User: What is the starting design, and how does it sit on its target?
The target, a cyclic nucleotide-binding domain-containing protein from Varroa: MIIPLPSSWQRVERSLGMDDIPDLHYDRSALFEDALNPETDTDADKLKKAPRKTFYERRMLLRTMKLHPEPFFRNDKVYEDVKDFLFERRYRAGDLVFEQGNPGYHFYIIDSGDFDVIKDGVAIYRYHNKGTFGSRSLYRRTERVATIKAVTVGKLWELDCRSIRRYLARKSYLINTGELVEYKYCAVL
The binder, an 89-residue minibinder: MKTAKEVFEESIEYVDENNVNETSLAVTDFLLFLDSKLPDKFSKKQKKSVEKIKKLLEKGDKKSYKELFKEALKLYLSLNMDELIPFIV

Folding the sequences together gives this model.
């Protein structure tokens, strides 16, 4: 079922900061369709959710997100929105998190370990126990511009960008229809 | 695995006028890619360095490669990669 976009959709996109992202392409009908589909609906029992975070995990994730250059993450309420989609992933030395040229599906927050950023066979940067990567895929699928390889044993928090885009589209729809009063995250952050 | 700094330093020291180090060119292209995607993150001095690198590449003169890689290394070392990488990767 295809649902027509609300007359104020452009205004909703601006309130979410989506209109400011270069090369952002959404099929807005598909976004609403996903948000209203019973299989992706607000019924939380149908969505795969990550385990509850410990106090330490929550503090580290919040701190990392607040320091992130992407304005979306610097709002405290965003953590509450995405925490159920942040999954722990562990890596051994030598493991590839993702490869240059592949489609990007996930955003990552480093909990521990060292990771190399490798472009065209050269280690151009090394993460040391903190930081983030994969943000270029946050609002749209993009090709990975570099390979991420674990240098040591490592632990990452993995966020499925498709899930967060569906979540944001649904939230935007509910605000636009008046079913949810929501804090606007874009211009201040 | 060699770092970008090691790659540039080796190329500066051992430039072969008949063989350009392809790895050093790839890292140079990455620096230009950073500027193209994040123009507001480069200082005026760094922008001048980018323009010099572009001119040396366009020239294509084998004698220019050593100067090219010296300028590329200078630019690389001046960048705050901790601030740039989250926007790119």
């Amino acid at each position: 079922m295809i649902i027509p976009l609300p007359s104020s959709w452009q205004r909703v996109e601006r309130s979410l900061g989506m209109d400011d992202i270069p090369d952002l392409h959404y099929d807005r009908s598909a976004l609403f369709e996903d948000a209203l589909n019973p299989e992706t609906d607000t019924d939380a029992d149908k969505l795969k959710k990550a385990p509850r975070k410990t106090f330490y995990e929550r503090r580290m994730l919040l701190r990392t997100m607040k320091l992130h250059p992407e304005p979306f993450f610097r709002n405290d309420k965003v953590y509450e929105d995405v925490k159920d989609f942040l999954f722990e992933r562990r890596y051994r030395a030598g493991d590839l998190v993702f490869e240059q040229g592949n489609p990007g599906y996930h955003f990552y927050i480093i909990d521990s370990g060292d990771f190399d950023v490798i472009k065209d066979g050269v280690a151009i940067y090394r993460y040391h126990n903190k930081g983030t990567f994969g943000s270029r895929s946050l609002y749209r699928r993009t090709e990975r511009v570099a390979t991420i390889k674990a240098v040591t044993v490592g632990k990452l928090w993995e966020l499925d960008c498709r899930s967060i885009r569906r979540y944001l589209a649904r939230k935007s729809y509910l605000i636009n229809t008046g079913e949810l009063v929501e804090y606007k995250y874009c211009a201040v952050l | 695995m060699k770092t970008a700094k090691e790659v540039f330093e080796e190329s500066i020291e051992y430039v072969d006028e008949n063989n350009v180090n392809e790895t050093s060119l790839a890292v140079t292209d990455f620096l230009l890619f950073l500027d193209s995607k994040l123009p507001d993150k480069f200082s005026k001095k760094q922008k001048k360095s980018v323009e010099k690198i572009k001119k040396l590449l366009e020239k294509g003169d084998k004698k220019s490669y050593k100067e090219l890689f010296k300028e590329a290394l200078k630019l690389y070392l001046s960048l705050n990669m901790d601030e740039l990488i989250p926007f790119i990767v």

Advisor: The binder's N-terminus and first two helices gather around target residues I118 to I124, with K2 and A4 making backbone hydrogen bonds to A123. Its fifth helix and tail cover target Y125, Y127, P69 and I148, and hydrogen-bond to G134 and S135. All structures and binding outcomes here are computed, and none has been measured.

User: What does M1→S/D82→E do? Binder M1 rests on target I118, G121 and A123, while D82 lies against Y125 and hydrogen-bonds to it.

Advisor: This design is predicted to bind much more weakly, with no reliable pose. Serine offers less nonpolar surface and glutamate's extra carbon may misplace the hydrogen bond, but either could be responsible. The starting design remains the incumbent, the best so far.

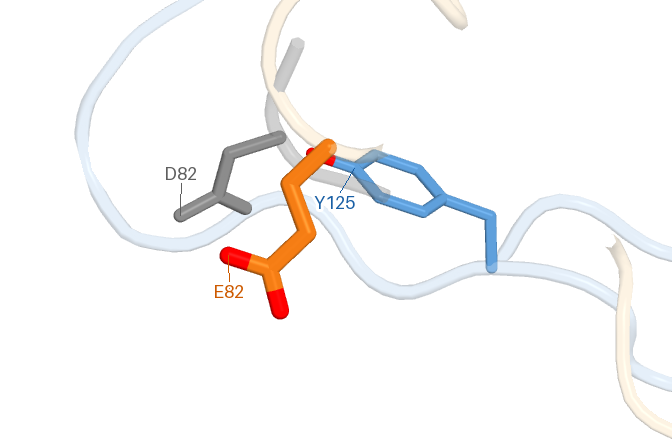
D82→E beside target Y125, with the old side chain gray, the new one orange and target residues blue. Throughout, dashed lines are the polar contacts of just the one model drawn; the text goes by what most predictions agree on, which may be fewer bonds.

User: And M1→S/T23→L? T23, in the binder's second helix, touches target V122.

Advisor: The modelled interaction gets far weaker, and the binder's placement is uncertain. Leucine might crowd V122, though its effect cannot be separated from losing the methionine.

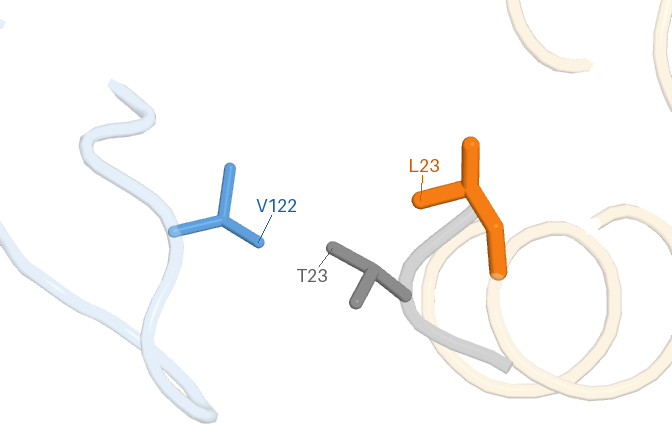
T23→L near target V122, overlaid on the earlier design's pose.

User: What about A4→I/F87→Y? Binder A4 bonds to the backbone of target A123, and F87 leans on target P69.

Advisor: Predicted binding is about the same, so the incumbent stays. Y87 keeps the P69 contact, as a similar ring might. I4 only grazes A123 and I124, and the backbone bonds to A123 disappear. New contacts, binder A26 with V122 and F33 with K119, may compensate.

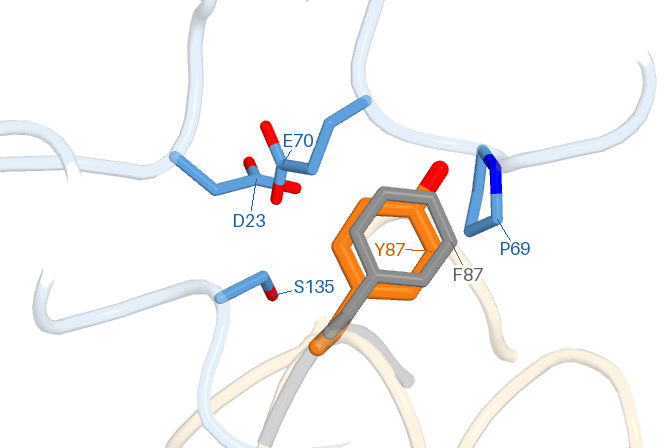
F87→Y with target D23, P69, E70 and S135.

User: Suppose M1→S/A4→I are combined, changing the residue over target I118 and one bonded to A123?

Advisor: The modelled interaction is essentially unchanged, and neither replacement is kept. S1 makes no lasting contact, and I4 brushes A123 and I124. Binder K2 and Y76 lose their hydrogen bonds, while A26 and F33 gain contacts again. M1 thus seems dispensable in at least this setting.

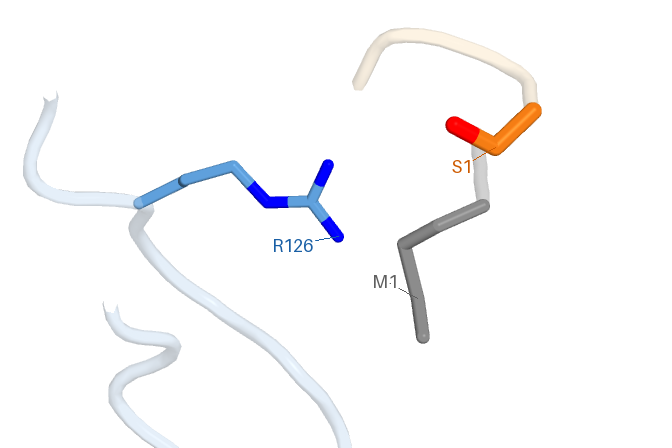
M1→S near target R126, with the old binder overlaid on the new pose.

User: How does A26→N/K37→I fare? In the binder's second helix, A26 touches target D120 and K37 sits near target R136.

Advisor: It is predicted to bind more tightly and becomes the incumbent. N26 still meets D120, and I37 lightly touches R136. Binder F87 gains a backbone hydrogen bond to R136, I85 reaches V117 and V89 reaches F98. Removing a positive charge beside arginine plausibly relieves repulsion, although N26 may contribute too.

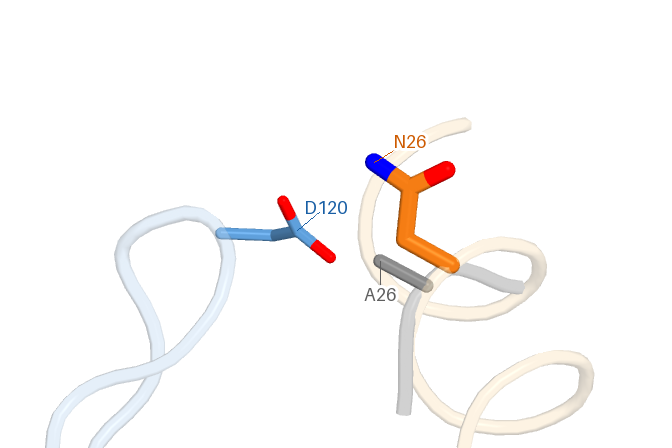
A26→N beside target D120.

User: On that incumbent, what about T23→L/D82→E? T23 now just grazes target V122, and D82 still bonds to Y125.

Advisor: Predicted binding falls sharply, and no dependable pose emerges. Each replacement has also fared badly alongside M1→S, which casts suspicion on both without isolating either.

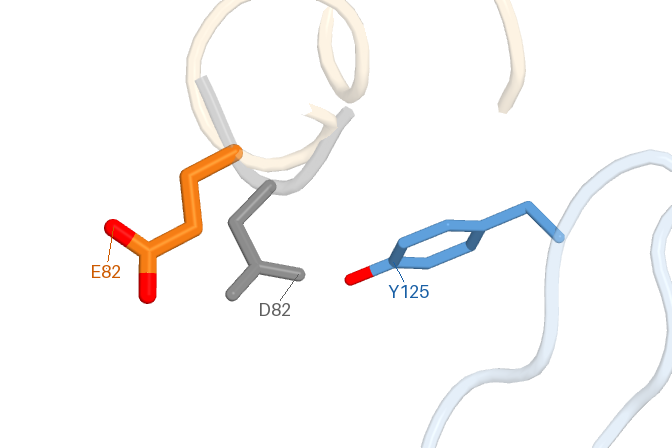
D82→E beside target Y125, overlaid on the earlier design's pose.

User: And M1→S/D35→E? Binder M1 now covers target I118, G121, V122 and A123, while D35 has no stable target contact.

Advisor: The modelled interaction weakens greatly, leaving the pose unresolved. Losing methionine's coverage is a plausible cause, but S1 is tolerated alongside I4, and an indirect effect of E35 remains possible.

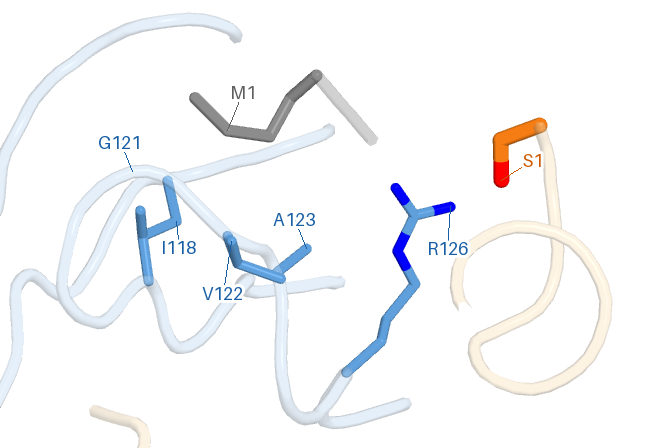
M1→S with target I118, G121, V122, A123 and R126, overlaid on the earlier design's pose.

User: What happens with N26→Q/D82→N? Binder N26 lies against target D120, and D82 bonds to Y125.

Advisor: This pair is predicted to bind far more weakly, without a trustworthy pose. Asparagine keeps aspartate's size but drops its charge, so the tyrosine hydroxyl may prefer a carboxylate partner. Glutamine could also be too long beside D120.

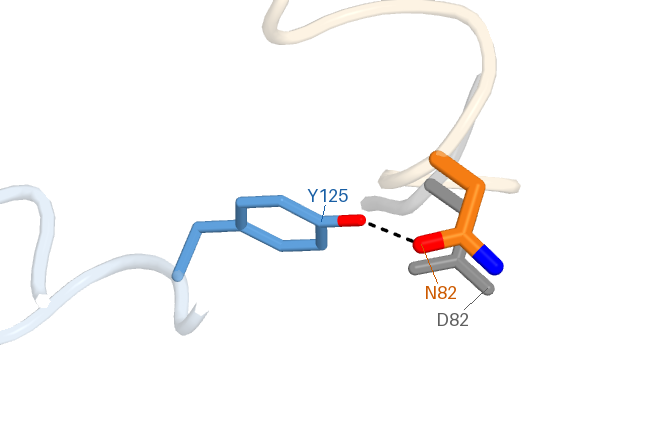
D82→N beside target Y125.

User: What of F30→I/I37→V? Binder F30 sits against target K119 and I124, and I37 skims R136.

Advisor: The modelled interaction gets weaker. I30 keeps the same partners, but V37 has no consistent contact. Binder F33 gains V145, while V7 leaves V122, V89 leaves F98 and F87 loses its bond to R136. The smaller side chains may fill the interface less well.

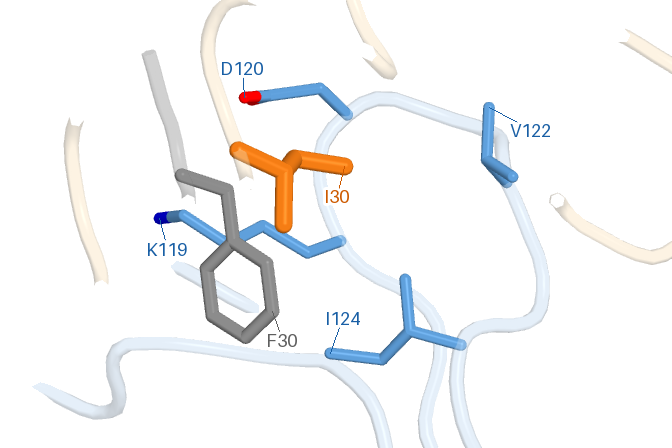
F30→I with target K119, D120, V122 and I124.

User: How about T3→E/V27→A? Binder T3 brushes target V122 and A123, and V27 presses against V122.

Advisor: Much weaker binding is predicted, with no convincing placement. A new charge near these nonpolar residues could be costly, or alanine could leave a gap when nothing nearby grows to fill it.

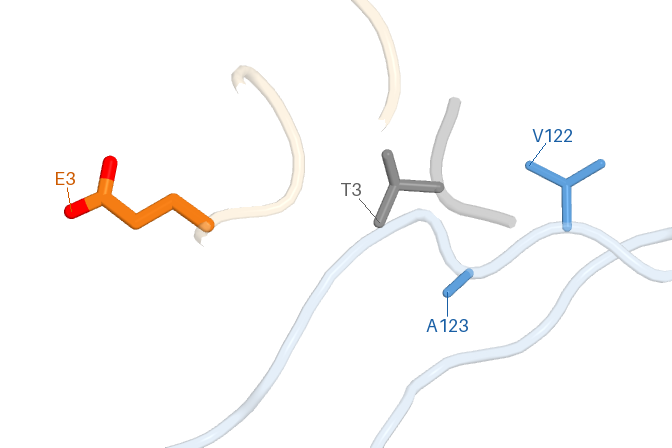
T3→E near target V122 and A123, overlaid on the earlier design's pose.

User: And M1→A/V89→P, at the binder's two ends? M1 covers the target turn around G121. V89 nestles among F98, V117, F133 and I148, making backbone bonds to G134 and S135.

Advisor: The modelled interaction becomes far weaker, and the pose is in doubt. Proline lacks a backbone NH and restricts the chain, which could disrupt the tail's hydrogen bonding. Shortening M1 may add to the loss.

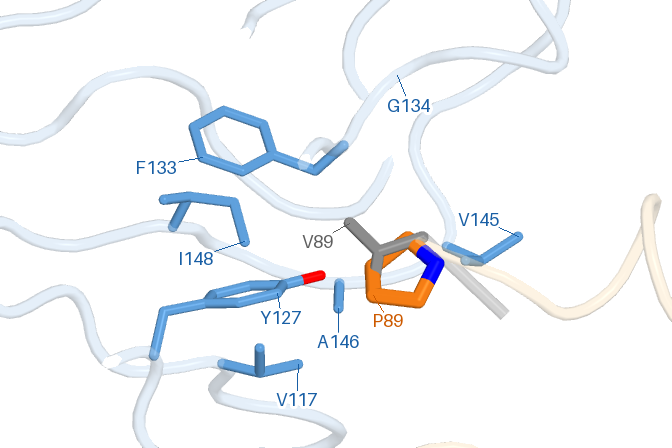
V89→P with target V117, Y127, F133, G134, V145, A146 and I148.

User: What does K2→S/F30→Y do? Binder K2 bonds to target A123 through its backbone, and F30 contacts K119 and I124.

Advisor: It is predicted to bind more weakly. Both new residues keep those contacts, yet binder M1 loses V122, V89 loses F98 and F87 loses its R136 bond. Tyrosine's hydroxyl may suit this spot poorly, but the local contacts do not explain the result.

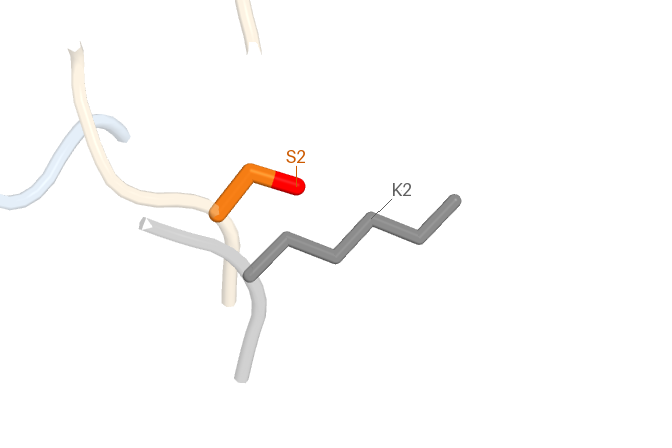
K2→S, with no target residue close enough to be drawn.

User: What about A4→I/V27→A? Binder A4 makes a backbone bond to target A123, and V27 rests against V122.

Advisor: The modelled interaction gets much stronger, making this the new incumbent. I4 settles against V122 and I124 while keeping the A123 bond, and A27 still touches V122. Binder N26 gains a hydrogen bond to D120's backbone and F33 meets K119, although V7, Y76 and I85 lose their links to V122, I124 and V117, respectively.

Neither replacement gives a predicted gain in its earlier pairings. Shrinking position 27 may make room for isoleucine beside V122, so the two probably work together.

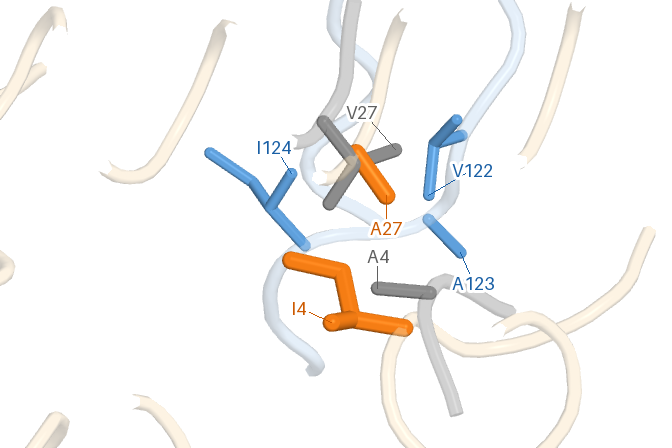
A4→I/V27→A with target V122, A123 and I124.

User: From there, how does N19→E/D82→E fare? Binder N19, in a loop, makes no regular target contact, and D82 bonds to Y125.

Advisor: Weaker binding is predicted. E19 also stays off the target, while E82 loses the hydrogen bond and only skims Y125 and K130. Binder I85 regains V117. The lost bond is the likelier cause, consistent with every design carrying E82 so far.

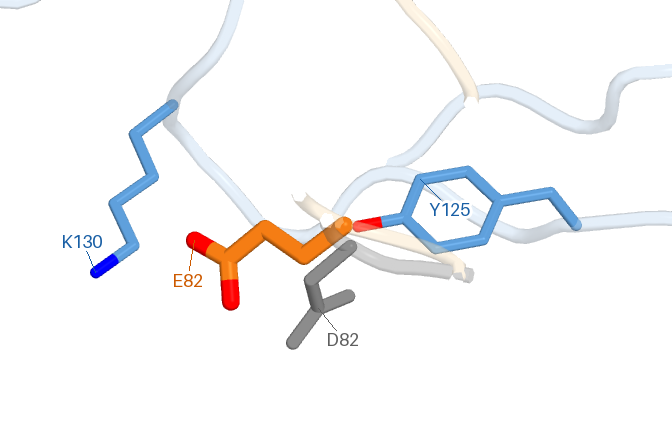
D82→E with target Y125 and K130.

User: And K2→W/F33→V? Binder K2 pairs with the backbone of target A123, and F33 lies against K119 and V145.

Advisor: The predicted interaction is far weaker, with no credible pose. Valine may fall short of the surface the ring covers, or bulky tryptophan may disturb the N-terminal backbone pairing.

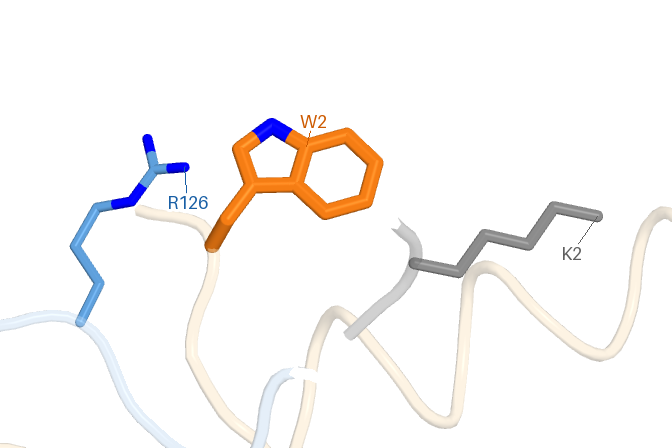
K2→W near target R126, overlaid on the earlier design's pose.

User: What comes of T23→K/D82→W? Binder T23 lightly contacts target G121 and V122, and D82 bonds to Y125.

Advisor: This design is predicted to bind much more weakly. K23 hydrogen-bonds to G121's backbone and lies against V122. W82 touches Y125 without a hydrogen bond, and binder V89 loses I148. Ring contact seems a poor substitute for aspartate's bond, though K23 may share the blame.

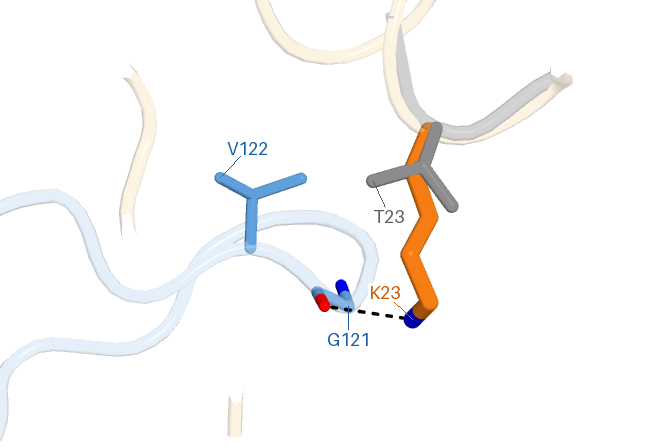
T23→K with target G121 and V122.

User: Which design is best overall, and what does this target want?

Advisor: The best carries A4→I/A26→N/V27→A/K37→I. It has a confidently modelled interface and is predicted to bind far more tightly than the start.
Its sequence: MKTIKEVFEESIEYVDENNVNETSLNATDFLLFLDSILPDKFSKKQKKSVEKIKKLLEKGDKKSYKELFKEALKLYLSLNMDELIPFIV

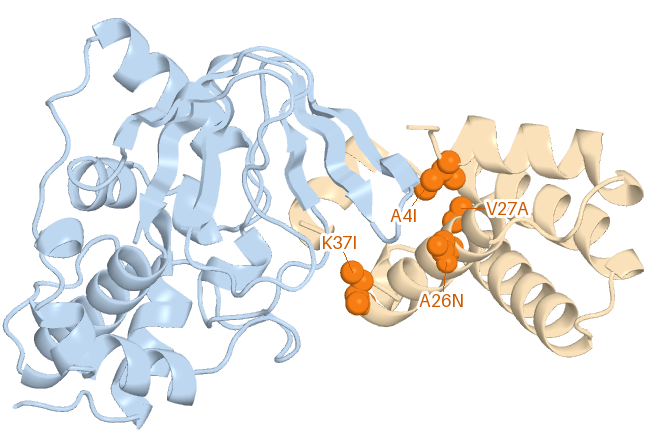
The whole final complex, with the target pale blue, the binder pale orange and side chains differing from the start as orange spheres.

Around target V122 and I124, the predictions favor a branched nonpolar residue at binder position 4 paired with a small one at 27. They also favor methionine at 1, backbone bonds from 2 and 4 to A123, asparagine at 26 beside D120, and phenylalanines at 30 and 33 against K119.

At the other end, they favor a short carboxylate at binder position 82 for target Y125, and uncharged isoleucine at 37 near R136. Binder M81 and I85 cover Y125, P86 and F87 meet P69, and V89 sits among V117, F133 and I148 while bonding to G134.

The predictions argue against replacing D82, enlarging T23, shrinking the phenylalanines at 30 and 33, putting proline at 89 or placing positive charge beside R136. Because every replacement comes paired with another, these individual preferences remain inferences.